Q: The surface in question belongs to Cas2, a CRISPR-associated endoribonuclease from Thermovirga. The binder covers a face of its beta-sheet and some neighbouring loops, where aromatic and other nonpolar side chains sit among a few charged and polar ones. The binder is a miniprotein of 65 residues. Here are the two chains, each numbered from its first residue.
Target: MRNKKEINTFIIYDVGQKRVPKVHKVLCSYMFWEQNSVFSGNISKGMLKKILYKLDVIIDTKCDCVYCYSLRYPYTLQVERWGKYSTRYSEIVRL
Starting binder: DNYIFLDSYEPAGKASMKKEADHVFTITQPVEDEDGKKYLLTIDFEIDEKTGLPDIKSKQLKKLN
What holds them together at the outset, and how firm is that knowledge?

A: None of it comes from the bench: the structures and the outcomes alike are a prediction model's output, and binding was never measured. In the modelled complex, the binder's Met17, on its first strand, lies against the target's Phe10, Ile12 and Val38. Pro54, on the binder's last strand, covers the target's Tyr69, Leu77, Val79 and Val93. Binder loops reach the target's Tyr73 and Tyr75, and several backbone hydrogen bonds join the chains.

Q: The first step makes two mutations in the binder, glutamate 10 to arginine and proline 54 to leucine. Glu10, in a loop, hydrogen-bonds to the target's Tyr73 and rests against it; Pro54 covers the four residues you just listed. True or false: this variant is predicted to outperform the running best in binding the target.

A: False; it is predicted to underperform, and the starting design remains the running best. The model gives neither new side chain a reliable position, so the contacts can't say which mutation does the harm. Leucine is nonpolar, as proline is, so lost greasiness is not an obvious explanation at position 54.

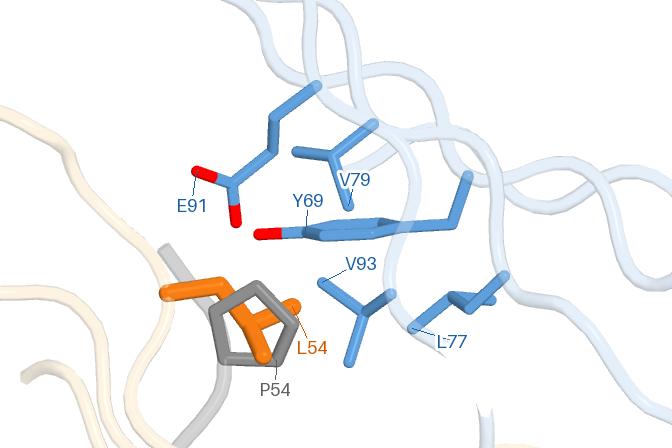
Binder proline 54 to leucine, with the target's Tyr69, Leu77, Val79, Glu91 and Val93; the old side chain is gray, the new one orange and the target's residues blue. The close-ups each come from a single predicted structure, whose polar contacts are dashed; the text goes by what most predictions agree on, which may be fewer bonds.

Q: Next, serine 16 to tyrosine and isoleucine 56 to valine. The binder's Ser16, on the first strand, only grazes the target's Phe10 and Glu34, while Ile56, on the last strand, rests against the target's Leu95. With both mutations, would the binder be expected to hold the target more firmly?

A: No, less firmly, by the prediction, so the starting design stays. Neither replacement is placed with confidence. Valine is a slightly smaller nonpolar residue and tyrosine a much bulkier one than serine, so crowding at position 16 is a possible cause, but the pair was not separated.

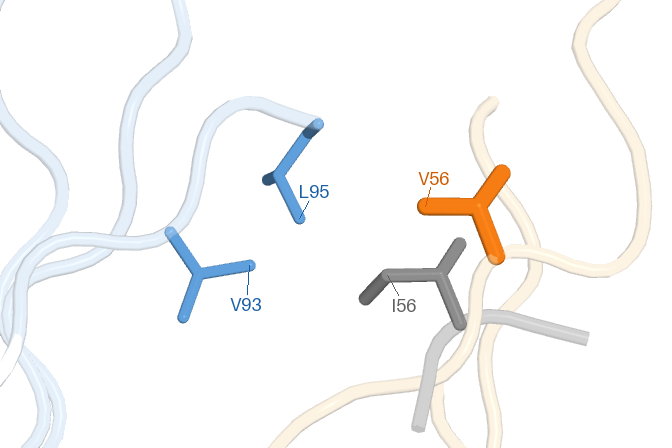
Binder isoleucine 56 to valine, near the target's Val93 and Leu95.

Q: Now a single mutation, glycine 52 to lysine. Gly52 begins the binder's last strand, and its backbone hydrogen-bonds to the target's Tyr69. How would the change alter the predicted engagement with the target?

A: It weakens engagement, according to the model, and the running best is unchanged. Lys52 has no dependable placement. Glycine has no side chain, so a long, charged one probably intrudes where the two chains meet closely enough for a backbone hydrogen bond.

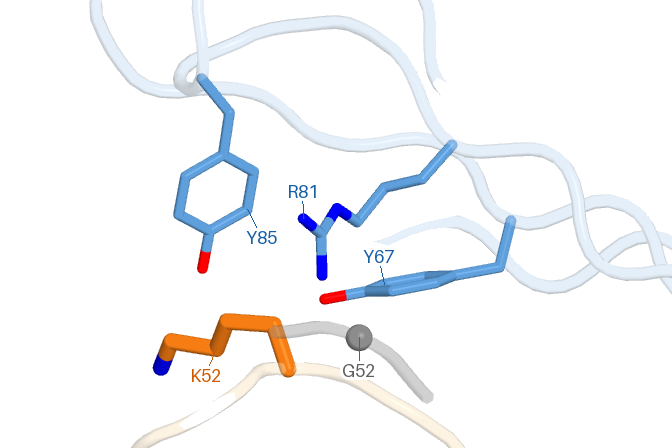
Binder glycine 52 to lysine, with the target's Tyr67, Arg81 and Tyr85.

Q: The same glycine changes again, this time to glutamine, together with proline 54 to arginine. Gly52 still offers its backbone bond to the target's Tyr69, and Pro54 its nonpolar cover over Tyr69, Leu77, Val79 and Val93. What consequence is predicted for binding?

A: Binding is predicted to become weaker, and the starting design is kept. Both new side chains are left without a trustworthy position. Arginine's charge is a likely poor match for the nonpolar residues under Pro54, though glutamine 52 may share the blame.

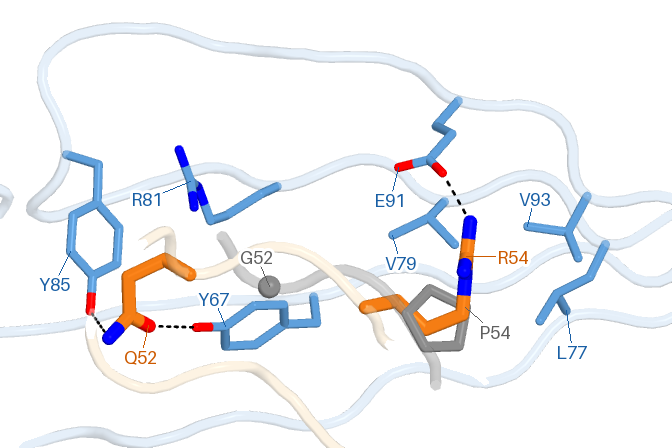
Binder glycine 52 to glutamine and proline 54 to arginine, among the target's Tyr67, Leu77, Val79, Arg81, Tyr85, Glu91 and Val93.

Q: This step pairs leucine 6 to aspartate with methionine 17 to glutamine. In the binder's first loop, Leu6 rests against the target's Tyr75 and Leu95; Met17 lies on the target's Phe10, Ile12 and Val38. Is the predicted effect on affinity positive, negative or null?

A: Negative, and by a large margin in the prediction; the running best stands. The model is unsure where either new residue goes. Both mutations put a polar or charged group where a nonpolar one met nonpolar and aromatic neighbours, which is probably costly, though the two costs can't be told apart.

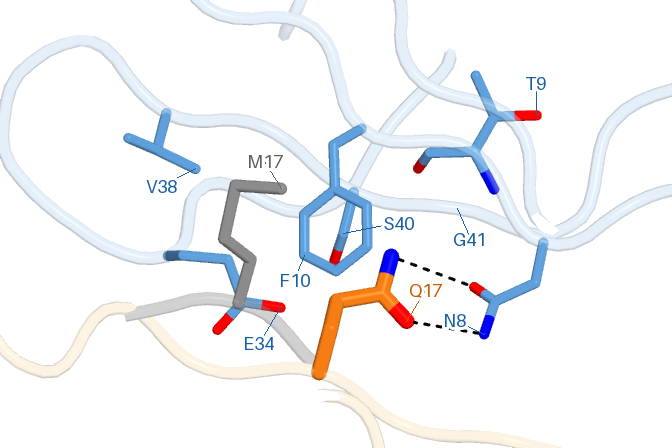
Binder methionine 17 to glutamine, with the target's Asn8, Thr9, Phe10, Glu34, Val38, Ser40 and Gly41.

Q: The same two positions return as leucine 6 to proline and methionine 17 to phenylalanine, so the same contacts are at stake: the target's Tyr75 and Leu95 for Leu6, and Phe10, Ile12 and Val38 for Met17. True or false: the variant is predicted to outperform the running best.

A: False; it is predicted to underperform, and the starting design is retained. Again neither side chain is modelled with confidence. Phenylalanine is nonpolar, so polarity can't be the fault at position 17; its rigid ring may suit the site less well than flexible methionine, or proline 6 may be responsible.

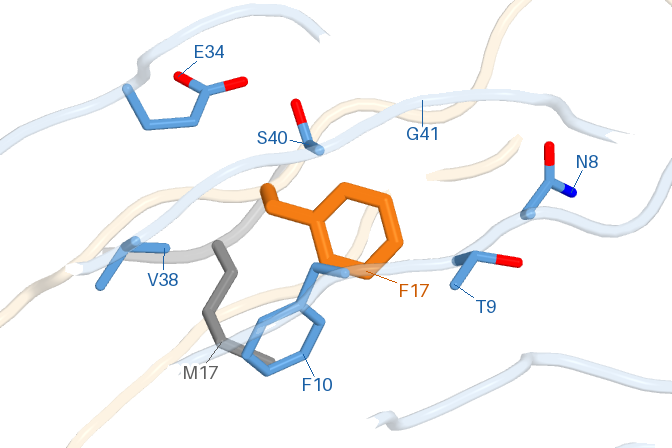
Binder methionine 17 to phenylalanine, with the target's Asn8, Thr9, Phe10, Glu34, Val38, Ser40 and Gly41.

Q: Next come alanine 15 to arginine and isoleucine 43 to lysine. The binder's Ala15, in a loop, lightly touches the target's Asn8, Phe10, Glu34 and Leu71. Ile43, on the third strand, rests against the target's Leu95. Would this binder be expected to grip more firmly?

A: No, far less firmly in the prediction, and the running best does not change. Neither residue gets a position to rely on. Two long, positively charged side chains replace small or nonpolar ones, and the lysine in particular is a likely mismatch for Leu95.

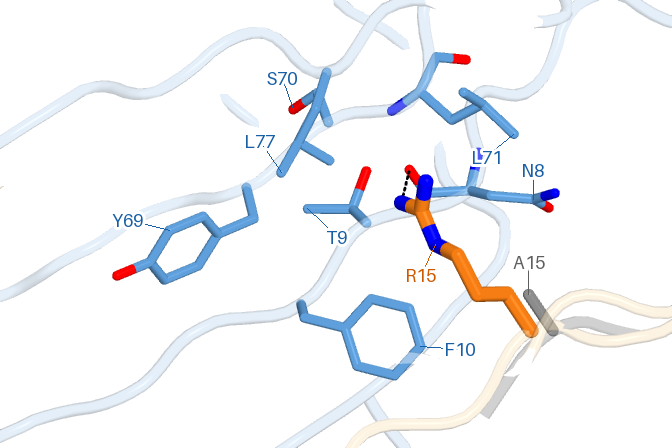
Binder alanine 15 to arginine, with the target's Asn8, Thr9, Phe10, Tyr69, Ser70, Leu71 and Leu77.

Q: Ile43 changes again, now to leucine, alongside glutamate 49 to aspartate. Ile43 meets the target's Leu95, and Glu49, in the loop before the last strand, makes a backbone hydrogen bond to the target's Tyr85. How would these mutations change the predicted engagement?

A: They leave it about unchanged, so the starting design is still the one built upon. Leu43 keeps the contact with the target's Leu95, while Asp49 merely brushes Tyr85. Both swaps preserve chemical character, nonpolar for nonpolar and acid for acid, which probably explains the tie.

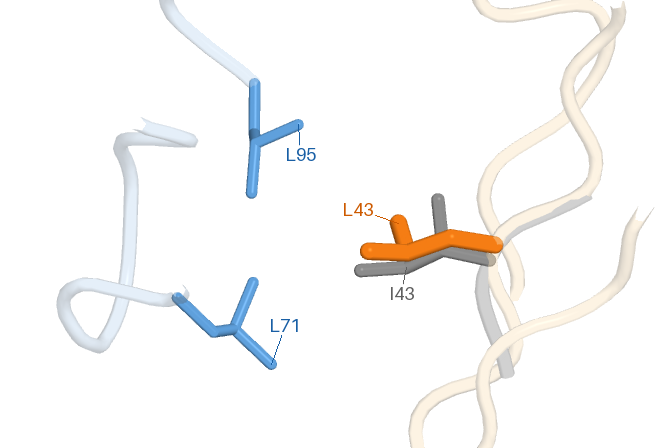
Binder isoleucine 43 to leucine, with the target's Leu71 and Leu95.

Q: Two lysines come next: methionine 17 to lysine and leucine 41 to lysine. Met17 covers the target's Phe10, Ile12 and Val38, and Leu41, on the binder's third strand, rests against the target's Tyr75. What consequence is predicted for binding?

A: Binding is predicted to become much weaker, and the running best stays put. The model commits to no position for either lysine. Charge set against nonpolar and aromatic neighbours is the likely problem, at one site or both.

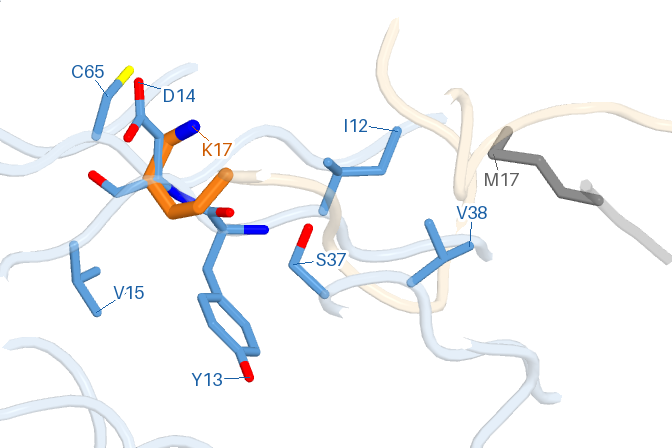
Binder methionine 17 to lysine, laid onto the earlier design's pose, with the target's Ile12, Tyr13, Asp14, Val15, Ser37, Val38 and Cys65.

Q: Methionine 17 now changes alone, to tyrosine, with the same three target residues beneath it: Phe10, Ile12 and Val38. Is the predicted effect on affinity positive, negative or null?

A: Negative, and strongly so in the model; the starting design is kept. Tyr17 has no settled placement, but here nothing else changes, so the predicted loss belongs to this mutation. A bulkier ring carrying a polar hydroxyl probably fits this nonpolar patch poorly.

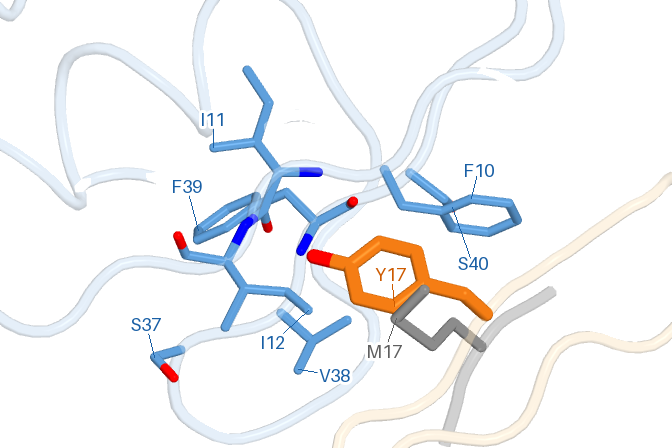
Binder methionine 17 to tyrosine, laid onto the earlier design's pose, with the target's Phe10, Ile11, Ile12, Ser37, Val38, Phe39 and Ser40.

Q: Another single mutation, glutamate 49 to tyrosine. Glu49 contributes a backbone hydrogen bond to the target's Tyr85. True or false: this variant is predicted to outperform the running best.

A: True; it is predicted to outperform it by a wide margin, and it becomes the running best. Tyr49 now rests against the target's Tyr67 and makes its backbone hydrogen bond there. The binder's Lys50 gains contact with the target's Tyr85, while Ile47 gives up Tyr67. An aromatic side chain meeting another aromatic is the likely benefit.

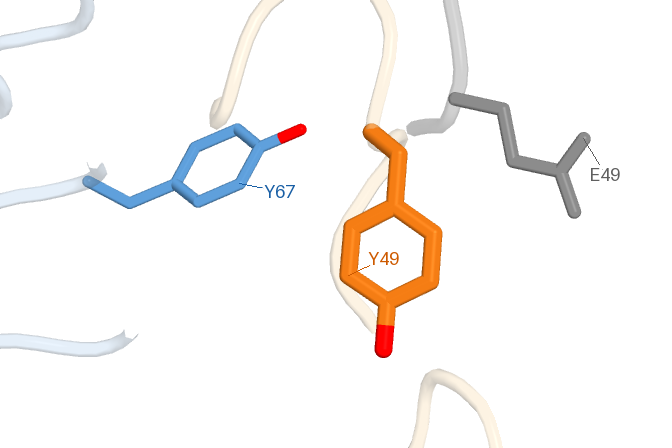
Binder glutamate 49 to tyrosine, beside the target's Tyr67.

Q: With Tyr49 in place, take proline 11 to glycine. Pro11, in the binder's first loop, lies against the target's Tyr73 and Tyr75. Would the binder be expected to hold on more firmly?

A: No, far less firmly in the prediction, so the Tyr49 design remains the running best. Gly11 is not confidently positioned. Glycine has no side chain to set against the two tyrosines, which probably accounts for much of the loss.

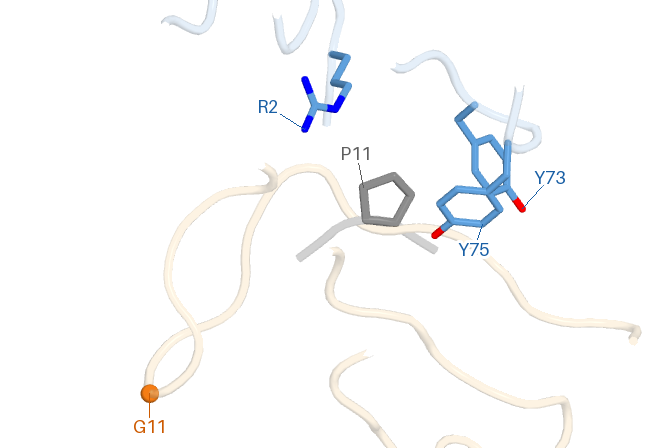
Binder proline 11 to glycine, laid onto the earlier design's pose, with the target's Arg2, Tyr73 and Tyr75.

Q: Serine 16 comes back, this time to threonine and alone. Ser16 just grazes the target's Phe10 and Glu34. How would this change the predicted engagement?

A: It leaves engagement about as it was, and the Tyr49 design carries on. Thr16 makes the same faint contacts with the same two target residues. Threonine is only a little larger and keeps the hydroxyl, so a tie is unsurprising.

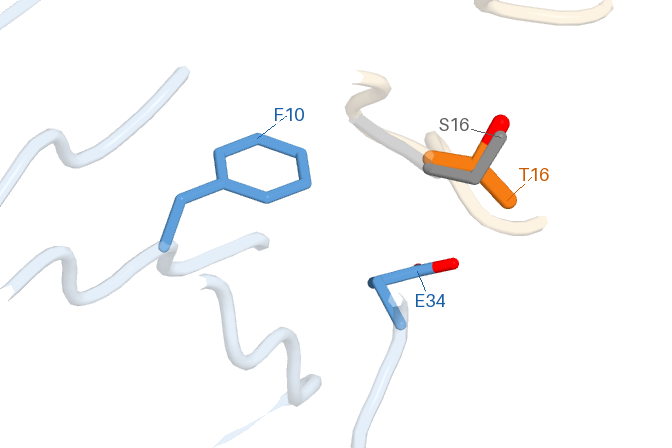
Binder serine 16 to threonine, with the target's Phe10 and Glu34.

Q: Now glutamate 10 to arginine again, this time with lysine 14 to tyrosine. In the running best, Glu10 rests against the target's Tyr73, and Lys14, in the same loop region, lightly touches the target's Phe32 and Ser40. What consequence is predicted for binding?

A: Binding is predicted to become stronger, and this variant is the new running best. Tyr14 hydrogen-bonds to the target's Asn42 and rests against it, while Arg10 only skims Tyr75. The binder's Ala15 gains a backbone hydrogen bond to the target's Asn8, and Pro54 loses Val79. Tyr14's new contacts may be the source of the gain, but the pair was not split.

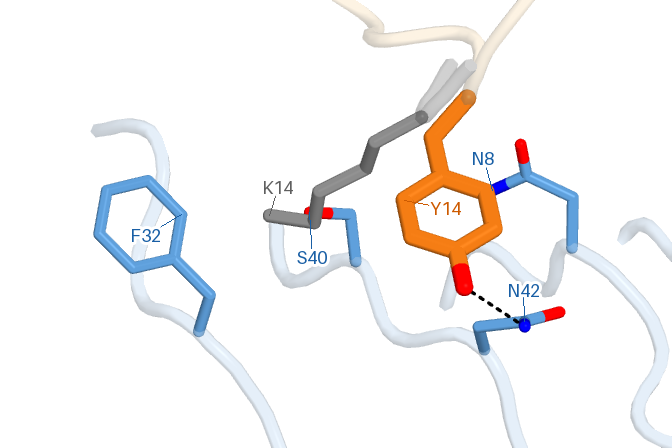
Binder lysine 14 to tyrosine, with the target's Asn8, Phe32, Ser40 and Asn42.

Q: On that design, tyrosine 9 to leucine joins threonine 51 to valine. Tyr9, in the first loop, makes a backbone hydrogen bond to the target's Tyr75; Thr51, just before the last strand, faintly touches the target's Arg81 and Tyr89. Is the predicted effect on affinity positive, negative or null?

A: Negative, in the prediction, and the running best is kept. Yet Leu9 retains the backbone bond, Val51 settles against the target's Tyr89, and Pro54 touches Leu77 and Val79. The contacts don't explain the loss.

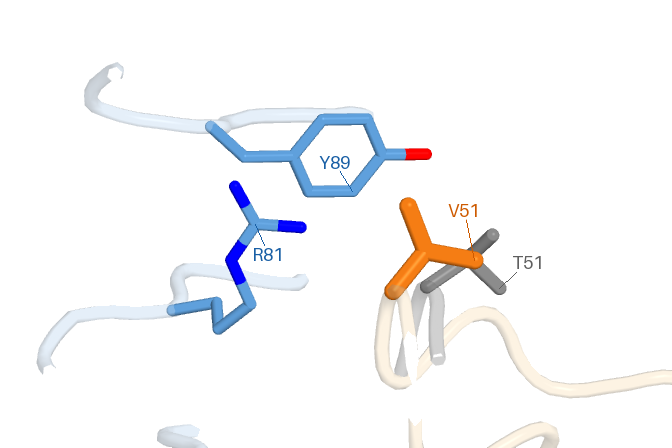
Binder threonine 51 to valine, with the target's Arg81 and Tyr89.

Q: Next, leucine 41 to phenylalanine with glycine 52 to asparagine. Leu41 rests against the target's Tyr75, and Gly52's backbone bonds to the target's Tyr69. True or false: the variant is predicted to outperform the running best.

A: False; it is predicted to underperform badly, and the running best holds. Neither new residue is placed reliably. Asparagine gives position 52 a side chain that glycine lacks, a plausible source of crowding, but phenylalanine 41 can't be cleared.

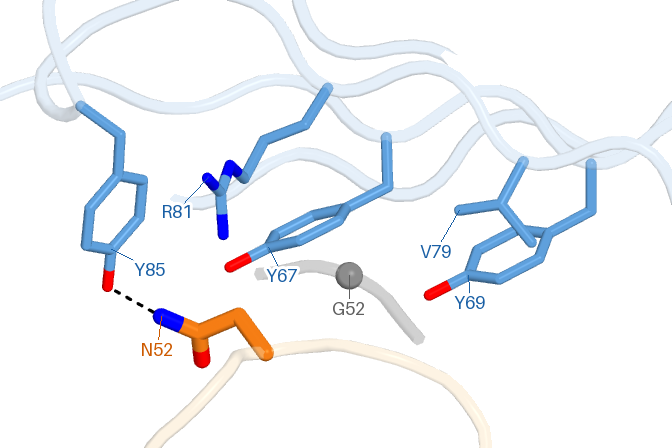
Binder glycine 52 to asparagine, with the target's Tyr67, Tyr69, Val79, Arg81 and Tyr85.

Q: Last, tyrosine 14 goes back to lysine, and leucine 53 becomes glutamate. Tyr14 holds the target's Asn42 by a hydrogen bond and by contact; Leu53, on the binder's last strand, rests against the target's Glu91. Would this binder be expected to hold the target more firmly?

A: Yes, more firmly in the prediction, and it becomes the running best. Lys14 now forms a salt bridge with the target's Glu34 and a hydrogen bond to Ser40. Glu53 still touches Glu91, but like charges there should repel. Elsewhere, the binder's Phe45 gains the target's Leu77, Thr51 gains Tyr89 and Pro54 gains Tyr69, while Ala15 loses its bond to Asn8 and Val31 its contact with Tyr75. The salt bridge is the likelier help, though the two mutations were made together.

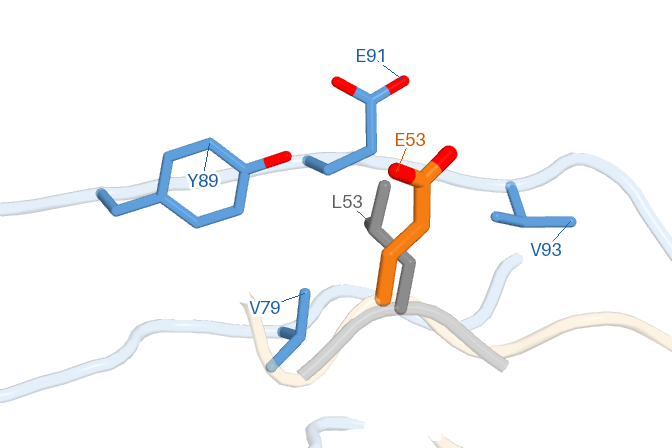
Binder leucine 53 to glutamate, with the target's Val79, Tyr89, Glu91 and Val93.

Q: So which design ends up best, and how does it differ from the start?

A: The product of that last step is the best overall, predicted to bind far better than the start, with a confidently modelled interface. It differs at three positions, Arg10, Tyr49 and Glu53; position 14 is lysine again.
Final binder: DNYIFLDSYRPAGKASMKKEADHVFTITQPVEDEDGKKYLLTIDFEIDYKTGEPDIKSKQLKKLN

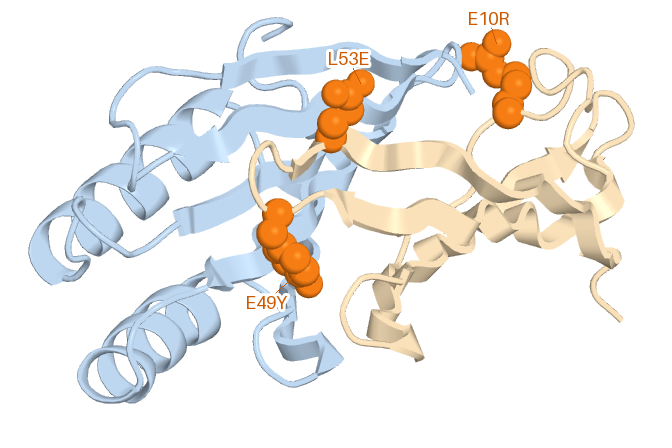
The whole final complex, with the target pale blue, the binder pale orange and the side chains that differ from the start as orange spheres.

Q: What, then, does this target want from a binder?

A: The predictions favor a nonpolar, flexible methionine at position 17, over the target's Phe10, Ile12 and Val38. Glutamine, phenylalanine, lysine and tyrosine all rank lower there, although only tyrosine was tried alone. They favor proline at 11, against Tyr73 and Tyr75, and glycine at 52, where the backbone bonds to Tyr69; lysine alone is harmful at 52, and glutamine and asparagine appear only in losing pairs.

The clearest gain is an aromatic at 49, where tyrosine meets the target's Tyr67. Lysine at 14 can pair with Glu34, but tyrosine there also belonged to an improved design, so that site accepts more than one solution.

Other lessons are softer because mutations came in pairs. Nonpolar residues look best at 6, 41 and 43, near Tyr75 and Leu95, with leucine as good as isoleucine at 43. Proline looks best at 54, over Tyr69, Leu77, Val79 and Val93. Arginine at 10 appears in both a losing and a winning pair, and glutamate at 53 sits awkwardly near Glu91, so neither is a rule to copy.

What to avoid, on these predictions, is charge facing the nonpolar patches, any side chain at position 52, and the assumption that any greasy residue will do where methionine 17 sits.